Researcher: The target is a bacterial SET domain-containing protein: MYAVETIEPGEIVEAHEEQPHVLVSESHVRQNWNAEQQRWFSEYAYPLTDEIFVSWSQDPEHWKPINHSCDPNSWLEGLNLVARRQIRAGEEITIDYGTFYNELMADFACACDSPECRMTIRGTDYMEPFMERYGDHVSDYVRTRRLLVRSQAVM

The starting minibinder is: SGRRAILEGDGESFEDSLEDLQADFEEAKEVAKTDKKQALLMLFEVYQLSLENINALNYAGNPEYDKVLEQHEELYDEAGEVIEEVKEALQ

Folding the sequences together gives this model.
Amino acid sequence: MYAVETIEPGEIVEAHEEQPHVLVSESHVRQNWNAEQQRWFSEYAYPLTDEIFVSWSQDPEHWKPINHSCDPNSWLEGLNLVARRQIRAGEEITIDYGTFYNELMADFACACDSPECRMTIRGTDYMEPFMERYGDHVSDYVRTRRLLVRSQAVM
Amino acid sequence: SGRRAILEGDGESFEDSLEDLQADFEEAKEVAKTDKKQALLMLFEVYQLSLENINALNYAGNPEYDKVLEQHEELYDEAGEVIEEVKEALQ
Repeated sequence: MYAVETIEPGEIVEAHEEQPHVLVSESHVRQNWNAEQQRWFSEYAYPLTDEIFVSWSQDPEHWKPINHSCDPNSWLEGLNLVARRQIRAGEEITIDYGTFYNELMADFACACDSPECRMTIRGTDYMEPFMERYGDHVSDYVRTRRLLVRSQAVM
Repeated sequence: SGRRAILEGDGESFEDSLEDLQADFEEAKEVAKTDKKQALLMLFEVYQLSLENINALNYAGNPEYDKVLEQHEELYDEAGEVIEEVKEALQ
């Protein structure tokens, strides 16, 4: 996805309701989806809970993914994608997948050319200390899981 | 905000999760009788996971889930109250 015009910090890049999606249970996907659909799930779905996921349209006419960067120009504000910094017209829109992924999501190689590139993007990244750079700009799911880890460390 | 997502599969996952969290809540209250610090860990988990389900149910925005949403909200509120009671008892 590429910017058509310059987008300023804090402006909405993509509102959550602009794209067709469904909620699916992970067990439903395992039991009923074919191998291609399950691969799509592992690459592009994201958790609301450990069982309930958002799944986007697999039809390229209806949805195209926002690509990962380890130095993203966009991040989450509630359910919306907003500009983290200025995005010029023609610039690719990017998000760090660690801000909404979990362990059911496929690992992949990253070549974003950032000095901060971690080379391999993992479904477990949301637990890592480097995620502190994003503050509250993570999904509700990721926020909950990080809070639970911190509570165990204090006790 | 009025977006409605359709759940594919059996529609009982939120109800199953509620039952598990309610059982965990009752266990945490029992543990609080003998190990208040462990009970706080268990209660905080119930508190946070019920909130996670509340957030997911609000994302769905489907009136079919209104009852299970209310039950999660009740559990969230009750867990929060018990957390404060146990914290006060530890002072």

Modeller: Every structure and change in binding here is predicted rather than measured.

Researcher: How does a mutant with p.Ser13Ala, p.Phe44Tyr and p.Gln48Tyr compare with the starting binder?

Modeller: It probably underperforms badly, and it docks differently. In binder helix 1, position 13 loses its faint contact. In helix 2, position 44 trades target Leu148 and Ser151 for Asp140, while 48 trades target Leu148 for Leu48, Thr49 and Ile52. No single substitution can be blamed.

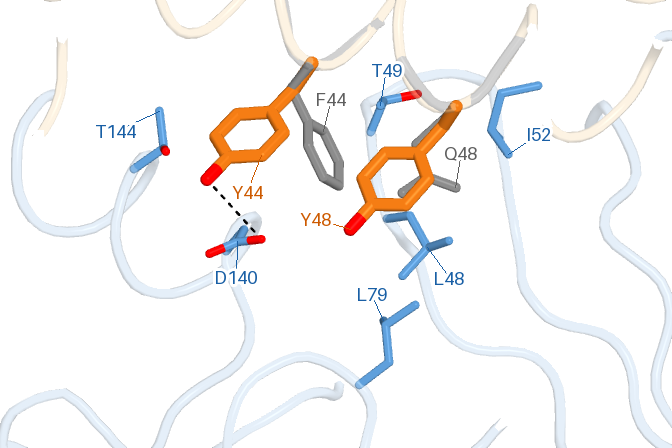
Substitutions p.Gln48Tyr and p.Phe44Tyr near target Leu48 and Asp140, with old side chains gray, new ones orange and target residues blue. Throughout, dashed lines are the polar contacts of just the one model drawn; a bond that most other predictions lack is treated as absent in the text.

Researcher: Is p.Arg3Lys with p.Ala5Val and p.Glu45Asp an improvement?

Modeller: No, a predicted step backward. In helix 1, position 3 stops brushing the target, and 5 leaves target Leu23 to graze His21. In helix 2, the shorter Asp45 hardly reaches target Leu148, which binder Phe44 also loses. Reduced packing on both leucines may explain it.

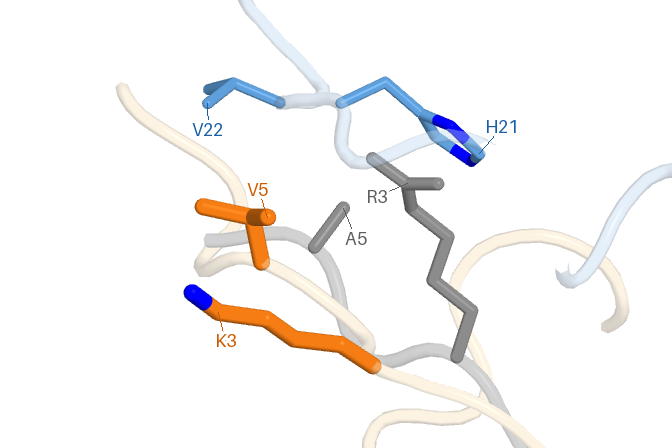
Substitutions p.Arg3Lys and p.Ala5Val near target His21 and Val22.

Researcher: Are p.Arg3Glu, p.Lys37Glu and p.Tyr59Phe together beneficial, detrimental or neutral?

Modeller: Strongly detrimental in the prediction, with no reliable pose. Binder Arg3 and Lys37 only skim the target, but Tyr59, in helix 2, nestles among hydrophobic residues and hydrogen-bonds to target His16 and His21. Phenylalanine lacks the hydroxyl for those bonds, a plausible cause.

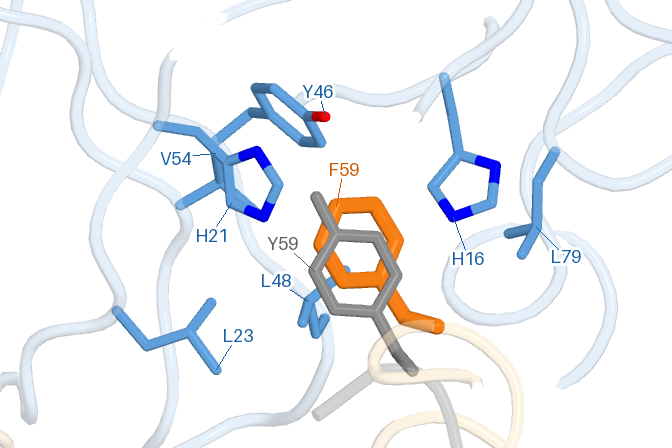
Substitution p.Tyr59Phe among target His16, His21 and Leu48.

Researcher: Is p.Phe14Ile with p.Phe44Tyr and p.Glu52Thr worth it?

Modeller: Probably not; binding is predicted to fall sharply, and placement becomes uncertain. Threonine cannot keep the salt bridge from Glu52, in binder helix 2, to target Arg145. The two phenylalanine substitutions may also disturb packing on target Ile52 and Leu148.

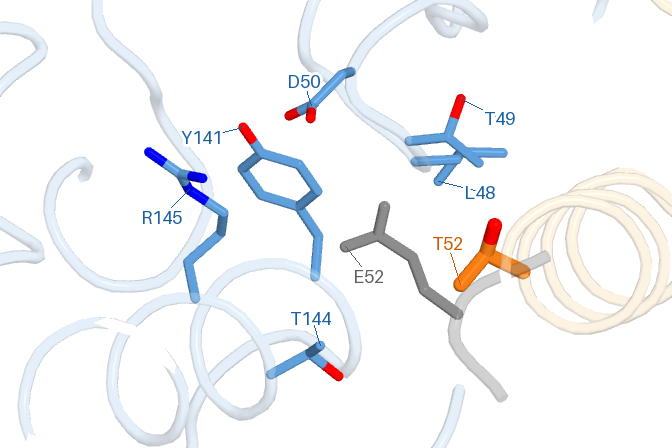
Substitution p.Glu52Thr beside target Thr49, Tyr141 and Arg145.

Researcher: What affinity change is expected from p.Leu7Trp, p.Glu8Asn and p.Lys37Met?

Modeller: A large predicted decrease. The binder sits differently, with none of the three making lasting contact. Helix 1 loses Leu7's packing on target Leu23 and Val24, and Glu8's backbone hydrogen bond to that strand. Tryptophan may be too bulky there.

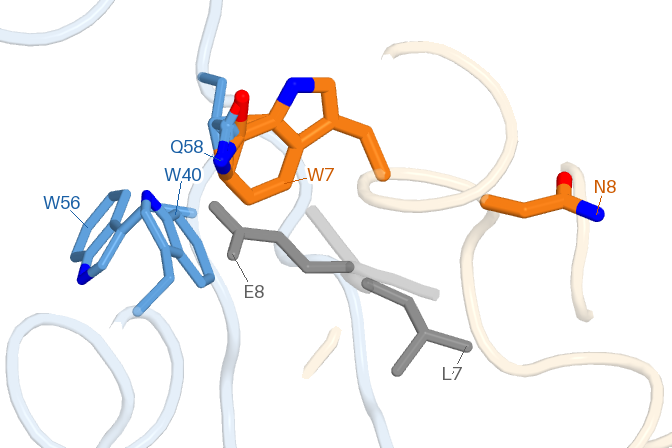
Substitutions p.Leu7Trp and p.Glu8Asn in overlaid binders, with target Trp40, Trp56 and Gln58.

Researcher: How do p.Gly2Glu, p.Gln48Phe and p.Asn53His fare against the current lead?

Modeller: They probably underperform by a wide margin. Originally, binder Gly2 is free, Gln48 rests on target Leu148, and binder Asn53 grazes target Thr49. Without a trustworthy mutant pose, the contacts don't explain the loss.

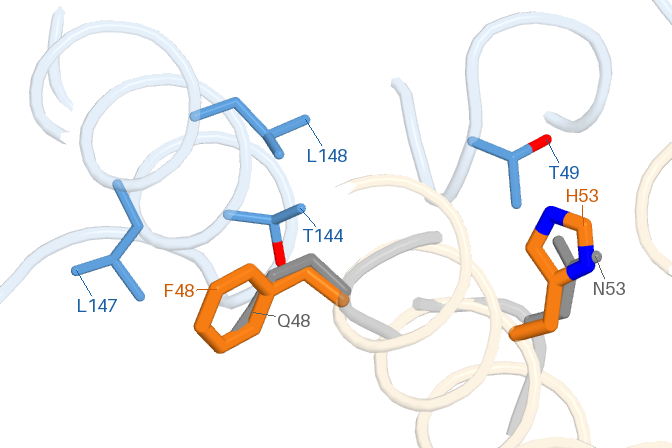
Substitutions p.Gln48Phe and p.Asn53His laid onto the earlier pose, near target Thr49 and Leu148.

Researcher: Would p.Lys37Ile, p.Tyr59Ser and p.Ala60Tyr improve it?

Modeller: No, a big predicted step backward, with no dependable pose. Serine is probably too small to fill binder Tyr59's pocket, while tyrosine at neighboring position 60 may crowd target Leu23. The starting design remains the current lead.

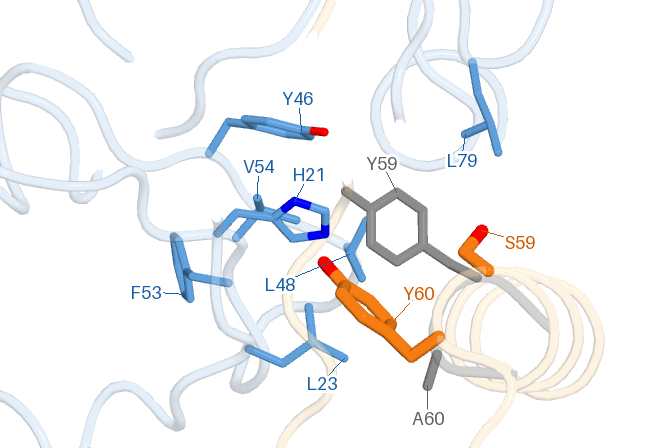
Substitutions p.Tyr59Ser and p.Ala60Tyr laid onto the earlier pose, near target His21, Leu23 and Leu48.

Researcher: Which label fits p.Arg3Glu, p.Asp10Leu and p.Val31Ile?

Modeller: Beneficial, by prediction, so all three helix 1 substitutions enter the current lead. Unlike aspartate, Leu10 lies against target Leu23, Val24, Ser25 and Ile52. Binder Glu3 and Ile31 make no stable contact, so covering this mostly hydrophobic strand surface is the likeliest explanation, though not an isolated one. The pose shifts: binder Ile6 gains target His28, while some contacts disappear, including binder Glu52's with target Tyr141.

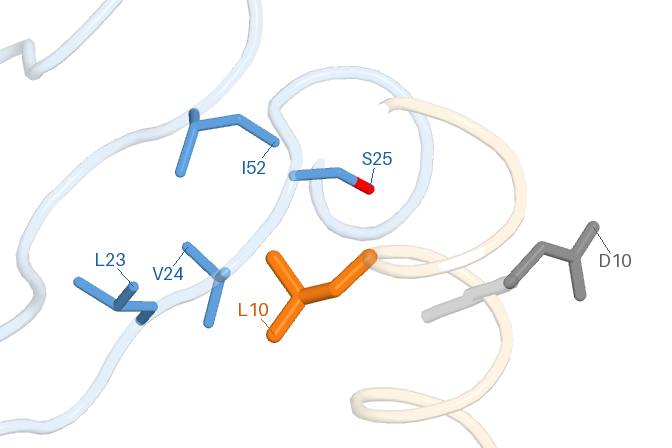
Substitution p.Asp10Leu beside target Leu23, Val24, Ser25 and Ile52.

Researcher: Are p.Gly2Glu, p.Leu41Lys and p.Gln48Tyr worth adding?

Modeller: Probably, yes. A gain in binding is predicted, and all three carry forward. Previously unengaged, position 2 in helix 1 now hydrogen-bonds to target His28. In helix 2, Lys41 keeps leucine's contact with target Met155 and adds packing and a backbone hydrogen bond with Gln152. Binder Tyr48's broad ring extends glutamine's contacts with target Leu147 and Leu148 to Thr144. Each could contribute, even as binder Phe44 and Glu45 slip off target Leu148.

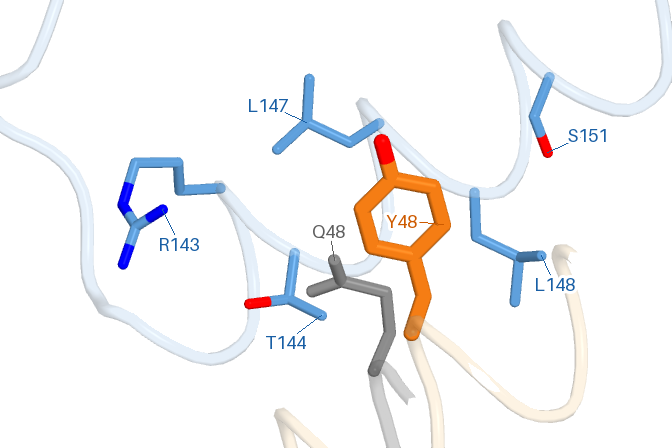
Substitution p.Gln48Tyr beside target Thr144, Leu147 and Leu148.

Researcher: What should p.Leu40Ile, p.Tyr59His and p.Ala60Leu do to affinity?

Modeller: A large decrease is expected. In helix 2, position 40 leaves target Met155 and merely brushes Thr144. Binder His59 only grazes target Glu17, abandoning tyrosine's pocket, and binder Leu60 finds no lasting partner. The emptied pocket probably matters most.

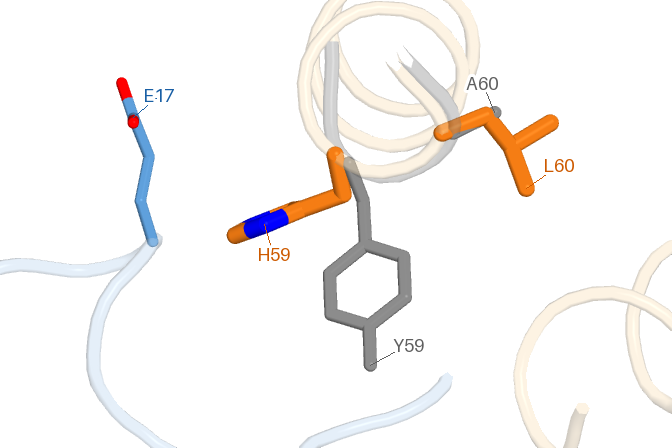
Substitutions p.Tyr59His and p.Ala60Leu in overlaid binders, with target Glu17.

Researcher: How do p.Leu40Phe, p.Tyr59Phe and p.Ala60Glu compare with the current lead?

Modeller: They probably fall far short, and no convincing pose emerges. Binder position 59 again loses its hydroxyl, and with it the bond to target His21. However, extra bulk beside target Met155 or a charge near target Leu23 could also hurt.

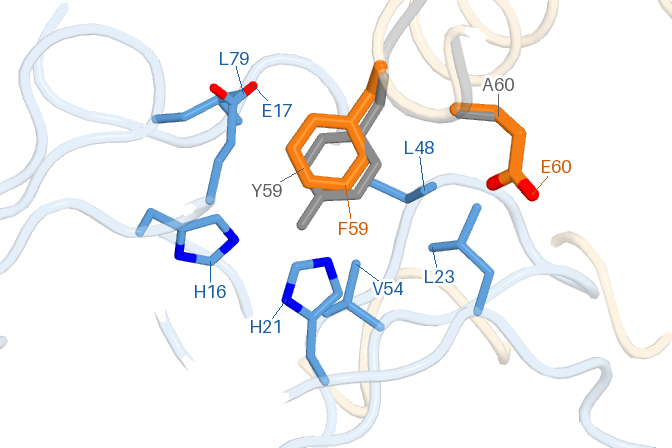
Substitutions p.Tyr59Phe and p.Ala60Glu laid onto the earlier pose, near target His16, His21 and Leu23.

Researcher: Is p.Ser13Asn with p.Lys37Met and p.Ala56Arg an improvement?

Modeller: No, a major predicted setback. In a different pose, binder position 13 loses its light contact, 37 moves from skimming target Met155 to resting on Leu148, and 56 loses target Leu48. Long, charged arginine probably cannot fit alanine's space on helix 2.

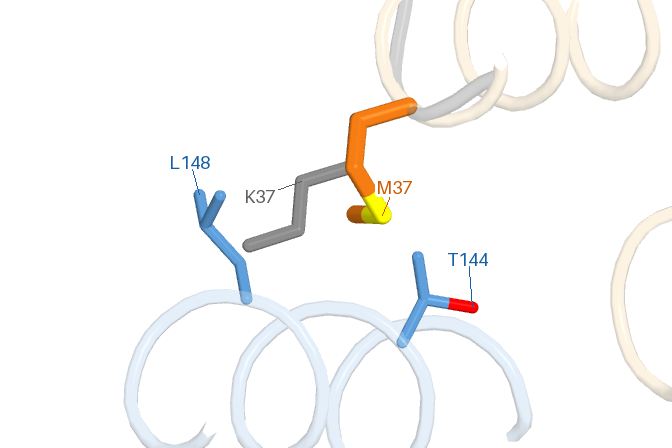
Substitution p.Lys37Met in overlaid binders, near target Thr144 and Leu148.

Researcher: Beneficial, detrimental or neutral: p.Leu10Ile, p.Phe44Tyr and p.Glu45Ser?

Modeller: Predicted to be about neutral, so the current lead stays. Binder Ile10 retains target Leu23 and Ile52 but loses Val24. Binder Tyr44 meets target Ser151 and Met155 as phenylalanine does, and position 45 remains marginal. Similar side chains seem to preserve the main packing, and a few new contacts elsewhere bring no net gain.

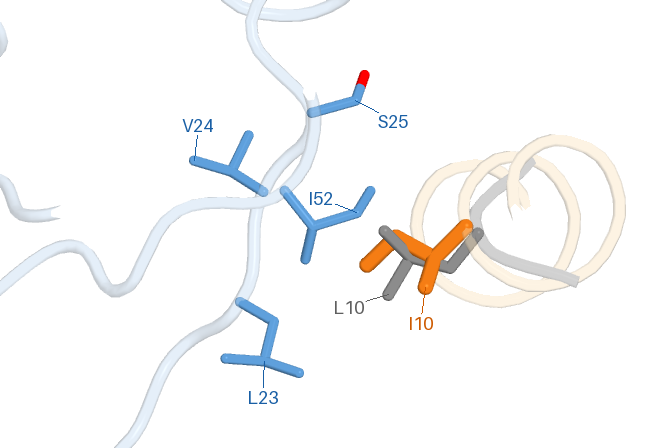
Substitution p.Leu10Ile beside target Leu23, Val24 and Ile52.

Researcher: Is p.Leu10Asn with p.Tyr48Glu and p.Ala60Pro worthwhile?

Modeller: Probably not; predicted binding drops steeply, leaving the pose unresolved. Binder positions 10 and 48 would put smaller or more polar groups against target Leu23, Ile52, Leu147 and Leu148, and proline may distort helix 2.

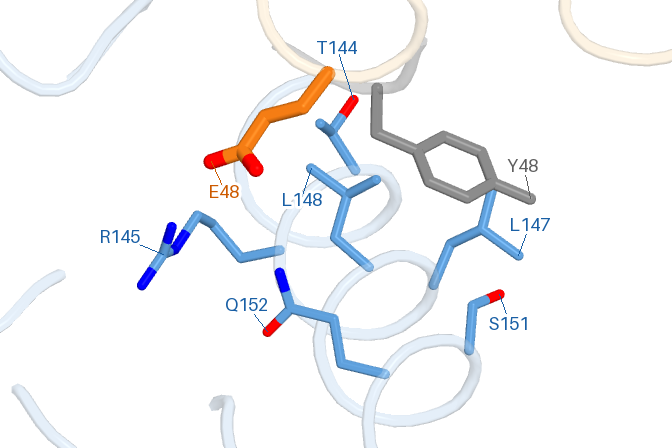
Substitution p.Tyr48Glu near target Thr144, Leu147 and Leu148.

Researcher: What is the expected affinity change for p.Phe44Lys, p.Glu45Ile and p.Tyr48Phe?

Modeller: A large computed decrease. The pose shifts and all three positions disengage, while binder Leu40 and Lys41 lose target Met155 and Gln152, respectively. Replacing the ring at 44 with a charge may loosen this stretch, but the effects cannot be separated.

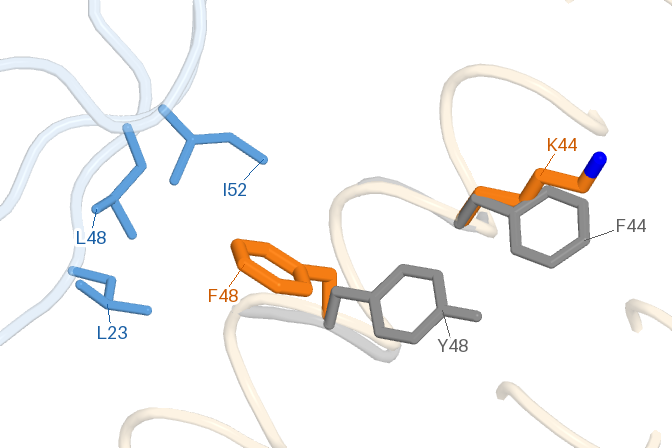
Substitutions p.Tyr48Phe and p.Phe44Lys in overlaid binders, with target Leu23, Leu48 and Ile52.

Researcher: Which design is best overall?

Modeller: The current lead, predicted to bind far better than the start. It carries p.Gly2Glu, p.Arg3Glu, p.Asp10Leu, p.Val31Ile, p.Leu41Lys and p.Gln48Tyr: SEERAILEGLGESFEDSLEDLQADFEEAKEIAKTDKKQALKMLFEVYYLSLENINALNYAGNPEYDKVLEQHEELYDEAGEVIEEVKEALQ

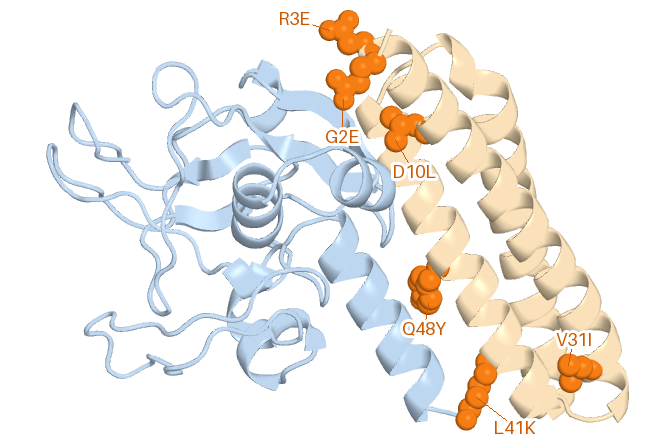
The whole complex, with the target pale blue, the binder pale orange and side chains that differ from the start as orange spheres.

Researcher: What does this target want from a binder?

Modeller: On binder helix 1, the predictions favor hydrophobic Ile6, Phe14 and leucine or isoleucine at 10, covering target Leu23, Val24 and Ile52, plus a hydrogen-bonding glutamate at 2 for target His28.

On helix 2, they favor tyrosine at 59, bonding to target His21 in a pocket lined by His16, Leu23, Leu48, Val54 and Leu79. They also favor small alanine at 56 and acidic glutamate at 52, opposite target Arg145. Binder Leu40, Lys41, an aromatic 44 and Tyr48 cover the target from Thr144 to Met155.

They disfavor replacing binder Tyr59, losing the salt bridge, adding bulk at 7 or 56, and placing charge at 10, 44 or 48. Because the substitutions come in groups, each preference remains an inference.